Antibody Fv variants against a Streptomyces DUF433 protein

The target is a DUF433 domain-containing protein from Streptomyces, and the sequence used may cover just one domain of it.

Target sequence: MATFPRIVVHAPDAIGGRRVHVDSTILGRATSVRDLVEFFRRAEIPIDEDEIPTTPLIEWRGGGPDVWPAAE

The site takes in a target loop running from H10 to I15, strand residues including R19, H21, T25 to R29 and R61, and a helical surface around F39 and R42. It is rich in arginine, with nonpolar side chains lying among the charges. The binder is an antibody Fv, numbered sequentially along each chain rather than by an antibody scheme, and its residues are marked VH or VL.

Starting design: VH: QVQLVQSGAEVKKPGASVKVSCKASGYTFTSSEINWMRQAPGQGLEWMGWIYVADGYITYADKFQGRVTFTLDTSISTAYMELSRLRSDDTAVYYCAREEGTGPYSFEQAAIWGQGTLVTVSS VL: DVVMTQSPLSLPVTLGQPASISCRSSQSVVDVMGNNWLHWYLQKPGQSPQLLIYLASNRYSGVPDRFSGSGSGTDFTLKISRVEAEDVGVYYCMQSLIEPDTFGQGTKLEIK

In silico complex, binder last:
Amino acid sequence: MATFPRIVVHAPDAIGGRRVHVDSTILGRATSVRDLVEFFRRAEIPIDEDEIPTTPLIEWRGGGPDVWPAAE
Amino acid sequence: QVQLVQSGAEVKKPGASVKVSCKASGYTFTSSEINWMRQAPGQGLEWMGWIYVADGYITYADKFQGRVTFTLDTSISTAYMELSRLRSDDTAVYYCAREEGTGPYSFEQAAIWGQGTLVTVSS
Amino acid sequence: DVVMTQSPLSLPVTLGQPASISCRSSQSVVDVMGNNWLHWYLQKPGQSPQLLIYLASNRYSGVPDRFSGSGSGTDFTLKISRVEAEDVGVYYCMQSLIEPDTFGQGTKLEIK
């Protein structure tokens, strides 16, 4: 039985951005939805930009898809 | 300067629990991660898991799942690791460590280490 | 789990001579952006480990430039251009790309 990857987007932290991992693997630190799209593309995760806000495959912690740290 | 100061050495019997504290100082307790490692006498290092301070997300290494608990008290900038149902092969020095919080990569891993806490489990 | 294999496990070196330590991972430790999640630590006798090199090749703050790291994918090397007495201890590589984070067995560097 195949299992879907568990994607976690963490709360913004003190150095900016949101830490992102898939299952046990770190993807990086995203500062926008655009960074998530690039991470997913490179990881060959089939989640399109328009799916990101609503897909059950992403666990959003400390804030939803509209919460991003200020630039700077 | 950021330092991690751990609680003192413990001697425990098999079946007991131990709770090790790790206090950050010199800096407001940030949204960075805290990793927990251990090192048995004369042996190498073993990762036990980590806790992300900003949102309380925890990963335990599978080997410790069900016996280890990580907690935080952010009001005093302190992380805790509790290991239950101790056995003699849990005798080790336990370390906390945190990332350096200023790099372009969130995983400048374990840049700052506590001094270690010896836990001895003997009958 | 990713198995990290260090070589040699014991490294006697004459003061002032170069030293080289190898670390091989059982699978790639490169992330989707091309970063190698491979780090080097030194544990001096009686001390906590200290970070030397992060992300394969970056020296941590305060680490002398005689230490350098190289490699990518699964094969990594730590080099000390001229060994000093303060370099004595056990060197560990560690990968942090794939949980659980795993360490090599350690390489004990001694002055002969």
């Amino acid at each position: 039985m195949a299992t879907f990857p568990r994607i976690v987007v963490h709360a913004p932290d003190a150095i900016g951005g949101r830490r992102v991992h898939v299952d046990s693997t770190i993807l990086g630190r995203a500062t926008s939805v655009r960074d998530l799209v690039e991470f997913f593309r490179r990881a060959e995760i089939p989640i399109d930009e328009d799916e990101i806000p609503t897909t059950p495959l992403i666990e959003w912690r400390g804030g939803g898809p509209d919460v991003w740290p200020a630039a700077e | 300067q950021v330092q991690l100061v751990q609680s003192g050495a413990e001697v425990k019997k098999p079946g007991a629990s131990v709770k090790v504290s790790c206090k950050a100082s010199g800096y407001t307790f940030t949204s960075s991660e805290i990793n927990w490692m251990r090192q048995a006498p004369g042996q190498g290092l073993e990762w036990m898991g980590w806790i992300y301070v900003a949102d309380g997300y925890i990963t335990y290494a599978d080997k410790f799942q069900g016996r280890v608990t990580f907690t935080l008290d952010t009001s005093i900038s302190t992380a805790y690791m509790e290991l239950s149902r101790l056995r003699s092969d849990d005798t080790a020095v336990y370390y906390c460590a945190r990332e350096e919080g200023t790099g372009p990569y969130s995983f400048e891993q374990a840049a700052i280490w506590g001094q270690g806490t010896l836990v001895t489990v003997s009958s | 789990d990713v198995v990290m294999t260090q070589s040699p496990l014991s490294l006697p070196v004459t003061l002032g001579q170069p030293a080289s330590i190898s670390c091989r991972s059982s699978q790639s430790v490169v992330d989707v952006m091309g970063n190698n999640w491979l780090h080097w630590y030194l544990q001096k006798p009686g001390q906590s480990p200290q970070l030397l090199i992060y992300l394969a090749s970056n020296r941590y703050s305060g680490v002398p430039d005689r230490f350098s790291g190289s490699g990518s994918g699964t094969d990594f090397t730590l080099k000390i251009s001229r060994v000093e007495a303060e370099d004595v201890g056990v060197y560990y590589c560690m990968q942090s790309l794939i949980e659980p984070d795993t360490f090599g067995q350690g390489t004990k560097l001694e002055i002969k």

All effects on binding described here come from computed structures, and neither the structures nor the outcomes have been measured in a laboratory. Each mutant is made from, and compared with, the working design, meaning the best one so far.

The first mutant changes D to Y at position 101 of VL, in CDR-L3, and the predicted effect is positive. The aspartate has no consistent contact with the target, whereas the tyrosine hydrogen bonds to target R19. Its longer reach probably matters more here than a negative charge. Meanwhile VH P104 comes to rest against target R29, and VH F107 loses contact with target R19. The mutation joins the working design.

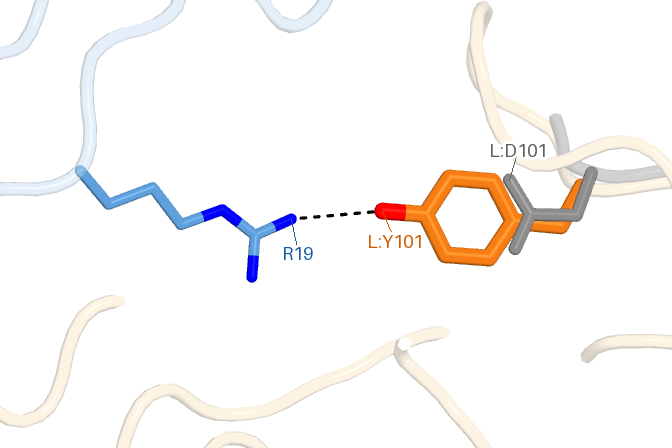
D to Y at position 101 of VL beside target R19, with the old side chain in gray, the new one in orange and target residues in blue. Here and below, any dashes link polar atoms that lie close in one sampled model; only those that persist from model to model count as bonds in the text.

Changing M to V at position 33 of VL, in CDR-L1, is expected to reduce affinity sharply. Methionine lies against both F39 and R42 on the target helix, but valine reaches only the arginine. A long, flexible side chain seems necessary to meet the aromatic ring. Several VH contacts also go, including the hydrogen bond from VH Y52 to target D13, although VH G103 gains a backbone hydrogen bond to target R29.

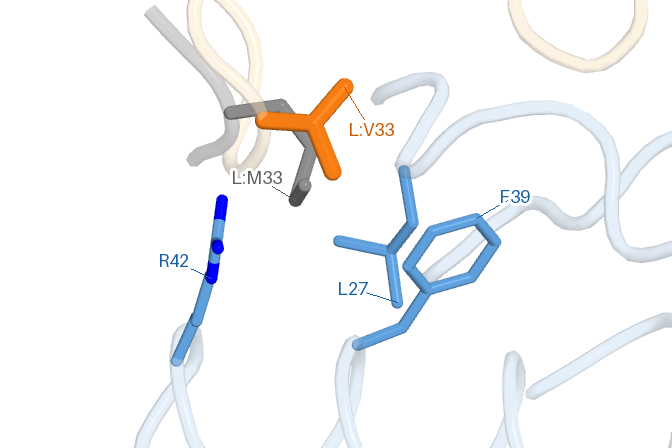
M to V at position 33 of VL, with target L27, F39 and R42.

For F to D at position 107 of VH, in CDR-H3, the predicted effect is strongly negative. The phenylalanine sits against target I26 and R29. Aspartate holds neither, and VH P104 also parts from target R29. An acid might look like a natural partner for arginine, but this spot appears to suit a broad ring that can cover nonpolar surface.

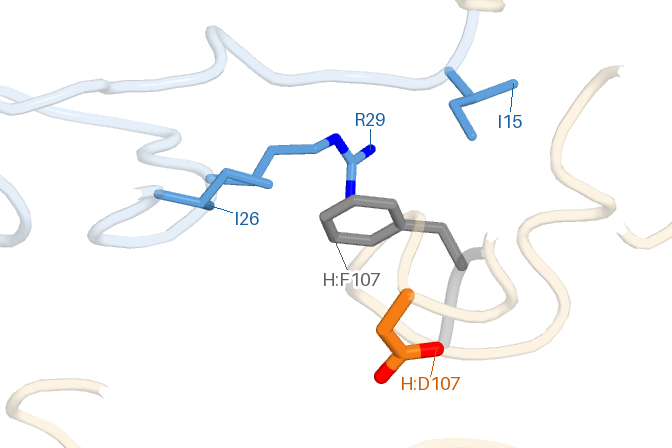
F to D at position 107 of VH, with target I15, I26 and R29.

The next mutant, D to M at position 31 of VL, is expected to reduce affinity greatly. This CDR-L1 aspartate only grazes target I26 and L27. With methionine, the Fv cannot be placed reliably on the target, so there are no new contacts to interpret. The aspartate may help shape its loop, though that is conjecture.

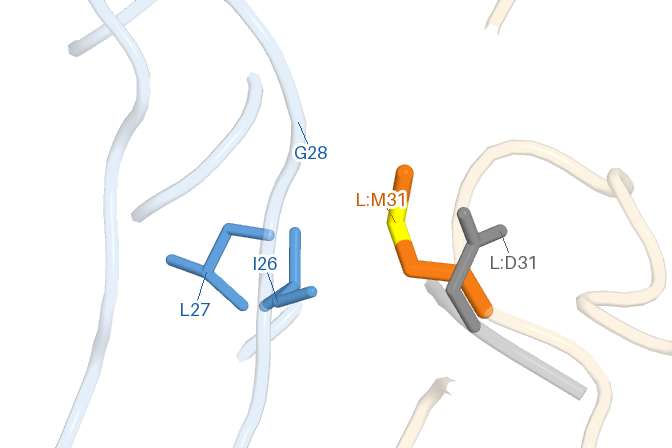
D to M at position 31 of VL, with target I26, L27 and G28.

In CDR-H3, G to I at position 101 of VH is expected to enhance affinity. Glycine scarcely reaches target I15, while isoleucine fits against both D13 and I15 of the target, plausibly filling space left empty beside that loop. VH Y52 moves its hydrogen bond from target D13 to the backbone of target A11. Target R29 gains a hydrogen bond with the backbone of VH S106 and loses its contact with VH P104. The isoleucine is carried forward.

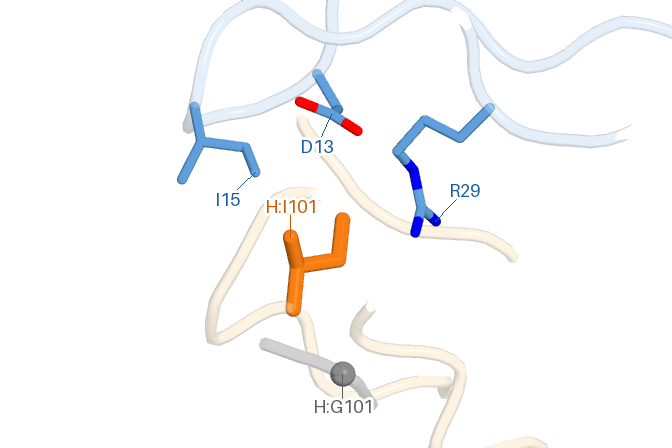
G to I at position 101 of VH, with target D13, I15 and R29.

With S to G at position 106 of VH, the predicted effect is neutral. The serine's backbone hydrogen bond to target R29 disappears, and glycine makes no lasting contact in its place. That bond therefore seems to contribute little. The working design keeps serine.

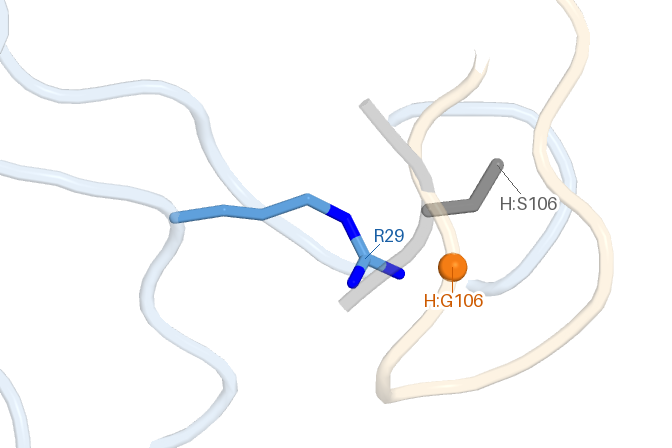
S to G at position 106 of VH, with target R29.

A change from I to F at position 101 of VH is expected to reduce affinity. Phenylalanine touches target D13 and I15 just as isoleucine does, but the hydrogen bonds from VH Y57 to target R6 and from VH S106 to target R29 are lost. Since isoleucine fares better than both glycine and phenylalanine, the space probably suits a medium-sized aliphatic group better than a large, flat ring.

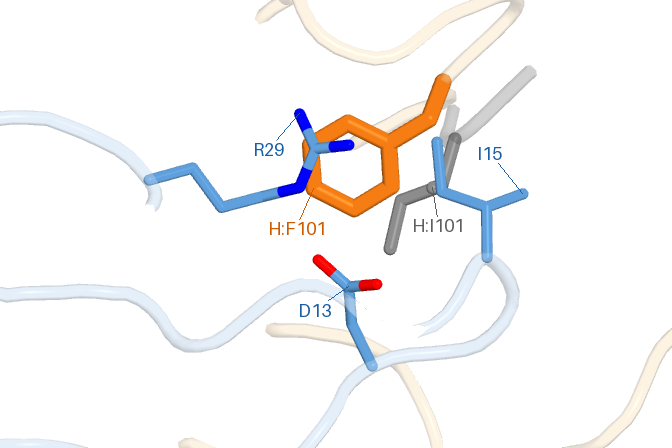
I to F at position 101 of VH, with target D13, I15 and R29.

The mutation L to T at position 97 of VL has a strongly negative predicted effect. This CDR-L3 leucine forms a backbone-to-backbone hydrogen bond with target I26 and leans on target T25. Threonine keeps the bond but gives up the packing, which suggests that the larger nonpolar side chain matters in its own right. Elsewhere, VH W50 gains contact with target H21, and VH S106 loses its bond to target R29.

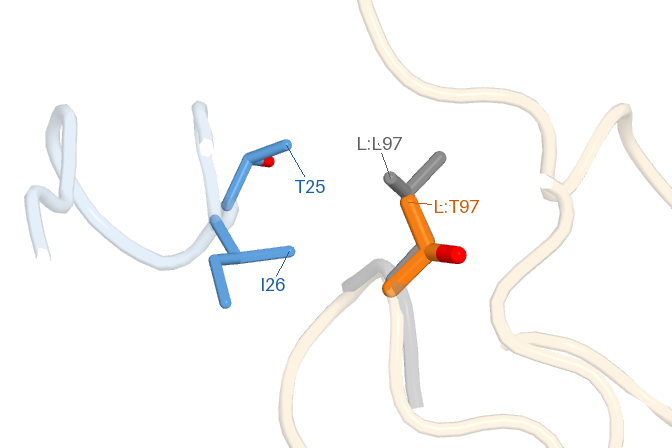
L to T at position 97 of VL, with target T25 and I26.

In CDR-H1, S to M at position 31 of VH is expected to leave affinity about the same. Both residues rest against target D13 and A14, so the extra length finds no new partner. VH Y57 switches its hydrogen bond from target R6 to target H21, and the bond from VH S106 to target R29 drops out. Serine stays.

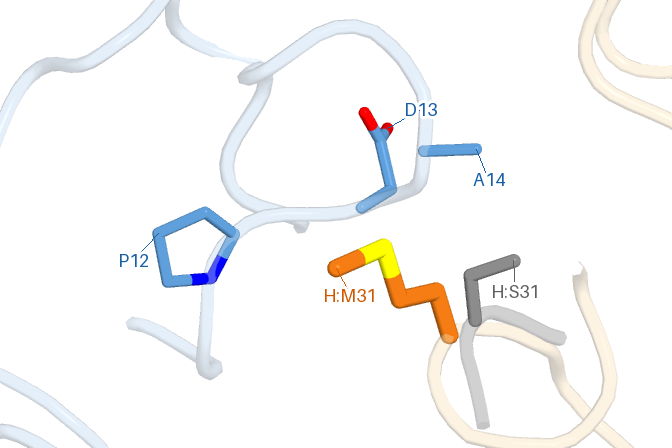
S to M at position 31 of VH, with target P12, D13 and A14.

For A to W at position 54 of VH, in CDR-H2, the predicted effect is negative. Alanine just brushes target A11 and P12, while tryptophan makes fuller contact with target A11. The bond from VH S106 to target R29 is lost, but neutral mutants lose it too, so the contacts offer no clear explanation. The indole may be too bulky to sit comfortably beside this loop.

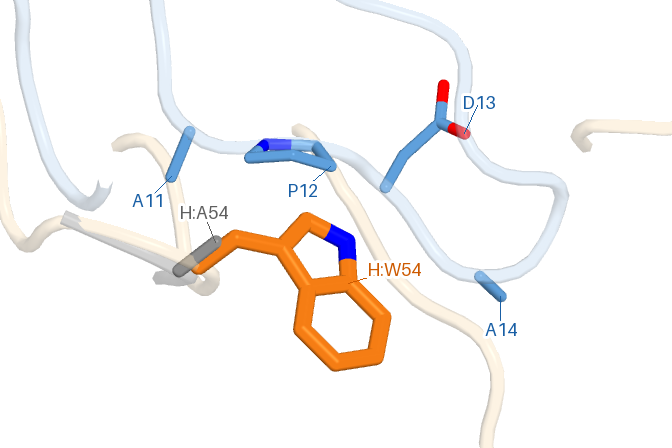
A to W at position 54 of VH, with target A11, P12, D13 and A14.

Changing S to K at position 31 of VH makes no appreciable difference to predicted affinity. Lysine keeps the serine's contacts with target D13 and A14 but forms no salt bridge with the aspartate. Together with the methionine result, this suggests a position that tolerates both length and positive charge without profiting from either. The mutation is not kept.

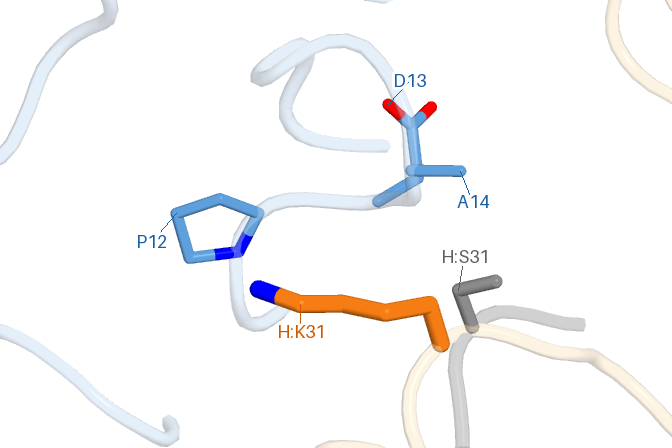
S to K at position 31 of VH, with target P12, D13 and A14.

In CDR-L3, S to R at position 96 of VL is expected to reduce affinity. Serine has only a glancing contact with target I26, whereas arginine brings a positive charge close to target R19. Repulsion between the two arginines is the likely cause. The hydrogen bond from VH Y57 to target R6 is also absent.

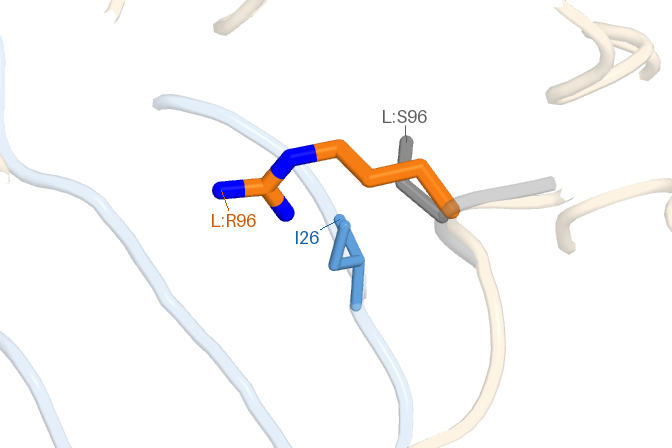
S to R at position 96 of VL, with target I26.

The next mutant combines G to V at position 103 of VH, P to Y at position 104 of VH and E to Y at position 99 of VL, and the predicted effect is strongly negative. VH V103 loses the glycine's faint contacts with target I15 and R29. VH Y104 keeps the proline's contact with target I15 and adds target T31. VL Y99 retains the packing and backbone hydrogen bond with target S24 and also reaches target H21, while VL M33 separates from target E38. Replacing an adjacent glycine and proline could disturb the shape of CDR-H3, but the loss cannot be assigned to any one mutation.

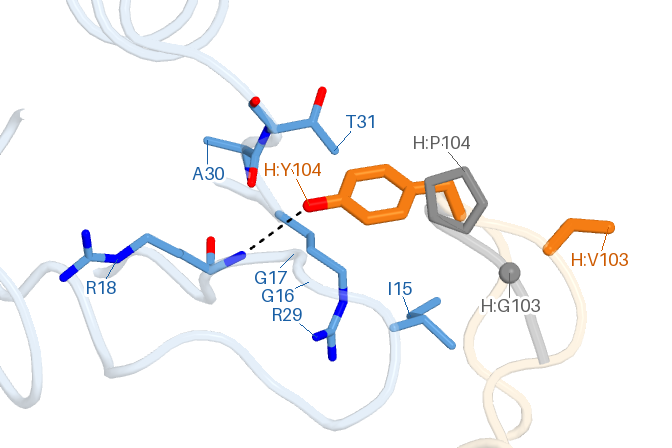
G to V at position 103 and P to Y at position 104 of VH, with target I15 to R18 and R29 to T31.

With Y to K at position 52 of VH, affinity is expected to stay much as it is. The tyrosine lies against target H10 and hydrogen bonds to the backbone of target A11, whereas lysine simply rests on that alanine. VH W50 picks up contact with target H10, which may compensate, and VH S106 loses its bond to target R29. Tyrosine remains in the working design.

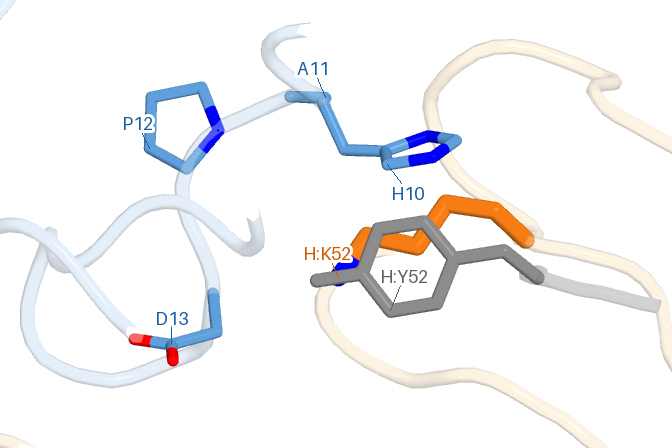
Y to K at position 52 of VH, with target H10, A11, P12 and D13.

The mutation Q to G at position 109 of VH has a negative predicted effect. Glutamine makes marginal contact with target R19, and glycine has no stable contact. The hydrogen bonds from VH Y57 to target R6 and from VH S106 to target R29 go as well, but both are also lost in a neutral mutant. The contacts thus explain little, and glycine may instead loosen the base of CDR-H3.

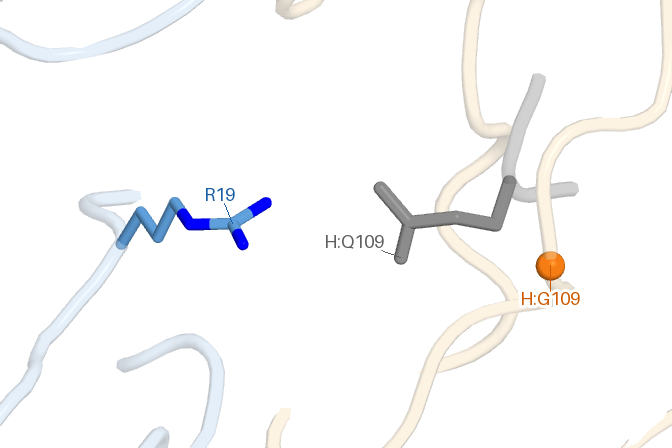
Q to G at position 109 of VH, with target R19.

For Y to N at position 52 of VH, the predicted effect is neutral. Asparagine hardly reaches target H10 and lacks the tyrosine's hydrogen bond to target A11. As in the lysine mutant, VH W50 comes into contact with target H10, so the neighbouring tryptophan may be able to stand in for the missing ring. Tyrosine is again retained.

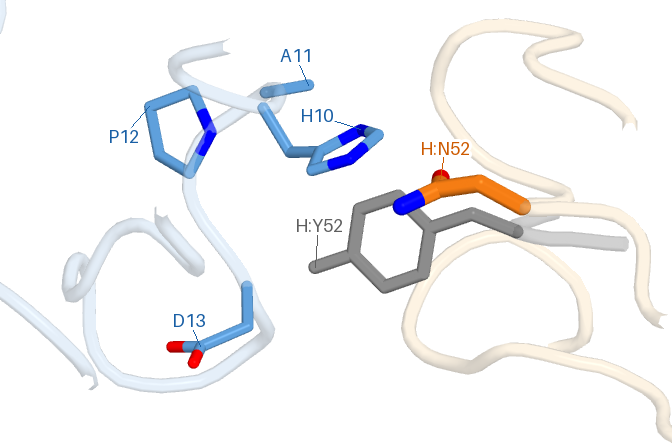
Y to N at position 52 of VH, with target H10, A11, P12 and D13.

Another mutant combines three VH mutations, E to S at position 33, V to P at position 53 and E to I at position 108, and is expected to enhance affinity. VH E33 forms a salt bridge with target R19, which the serine only skims. Positions 53 and 108 have no regular target contact before or after. VH F107 now lies against target R19 and VH W50 against target H10, while the hydrogen bonds from VH Y57 to target R6 and VH S106 to target R29 are lost. The benefit may come indirectly from loop shape, and no single mutation can take the credit. All three enter the working design.

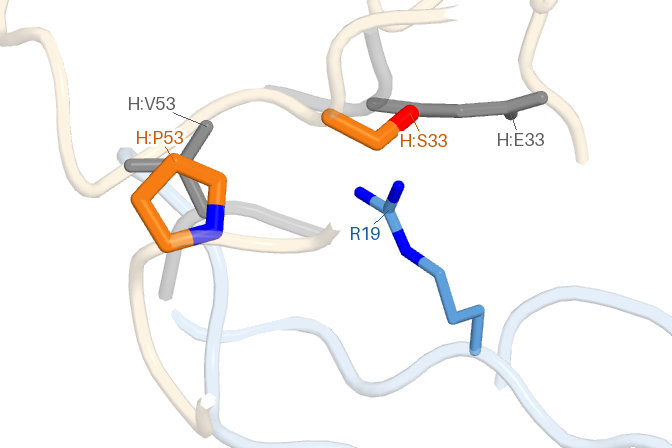
E to S at position 33 and V to P at position 53 of VH, with target R19.

Changing P to E at position 104 of VH leaves predicted affinity essentially unchanged. Both residues hydrogen bond to target R29 through their backbone, which needs no particular side chain. Glutamate places its charge near the similarly negative target D35, while VH Y105 gains contact with target F39, and these effects may cancel. Proline stays.

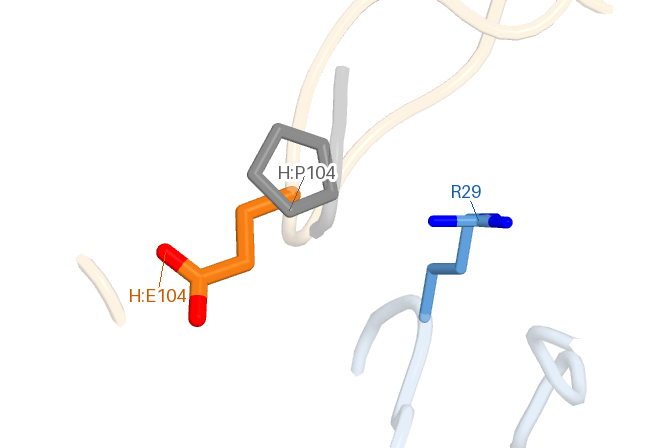
P to E at position 104 of VH, with target R29.

The best design overall carries D to Y at position 101 of VL and, in VH, E to S at position 33, V to P at position 53, G to I at position 101 and E to I at position 108. Relative to the start, the combined predicted effect is strongly positive, and the interface is modelled with confidence.

Final design: VH: QVQLVQSGAEVKKPGASVKVSCKASGYTFTSSSINWMRQAPGQGLEWMGWIYPADGYITYADKFQGRVTFTLDTSISTAYMELSRLRSDDTAVYYCAREEITGPYSFIQAAIWGQGTLVTVSS VL: DVVMTQSPLSLPVTLGQPASISCRSSQSVVDVMGNNWLHWYLQKPGQSPQLLIYLASNRYSGVPDRFSGSGSGTDFTLKISRVEAEDVGVYYCMQSLIEPYTFGQGTKLEIK

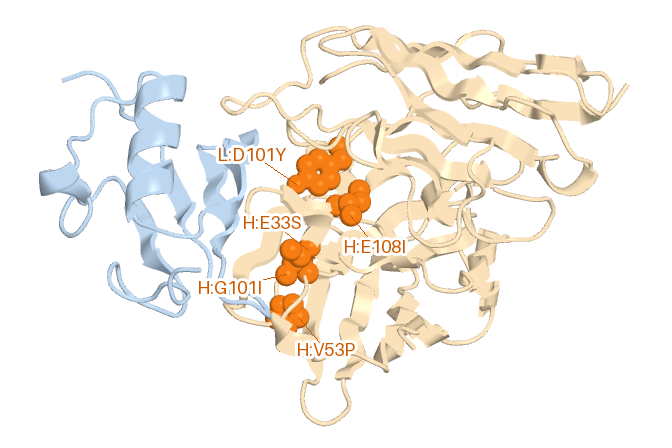
The whole final complex, with the target in pale blue, the binder in pale orange and the side chains that differ from the start as orange spheres.

Against this target, the predictions favor well-fitted nonpolar side chains. They prefer a long, flexible methionine at VL 33 against target F39 and R42, leucine at VL 97 against target T25, an aromatic ring at VH 107, which ends up against target R19, and a medium-sized aliphatic residue at VH 101 beside target D13 and I15. They also prefer tyrosine to aspartate at VL 101, although its hydrogen bond to target R19 is not evident in the final complex.

Other contacts in the final model come from positions that are never varied, so their individual worth is untested. VH D55 forms a salt bridge with target R61 and hydrogen bonds to target H10 and A11, and VH E99 pairs with target R19. VH W50 and VH Y57 lie against target H10, VL V32 sits on the target helix, and VL W37 covers target I26. Backbone hydrogen bonds also tie CDR-L3 to target S24 and I26, and VH 103 to 105 to target R29.

VH 31, VH 52 and VH 104 accept the single mutations tried with little predicted change. The predictions argue against large rings at VH 54 and VH 101, a positive charge at VL 96 near target R19, and shorter or more polar residues at VL 33, VL 97 and VH 107. They also favor keeping VL D31 and VH Q109, even though both touch the target only lightly.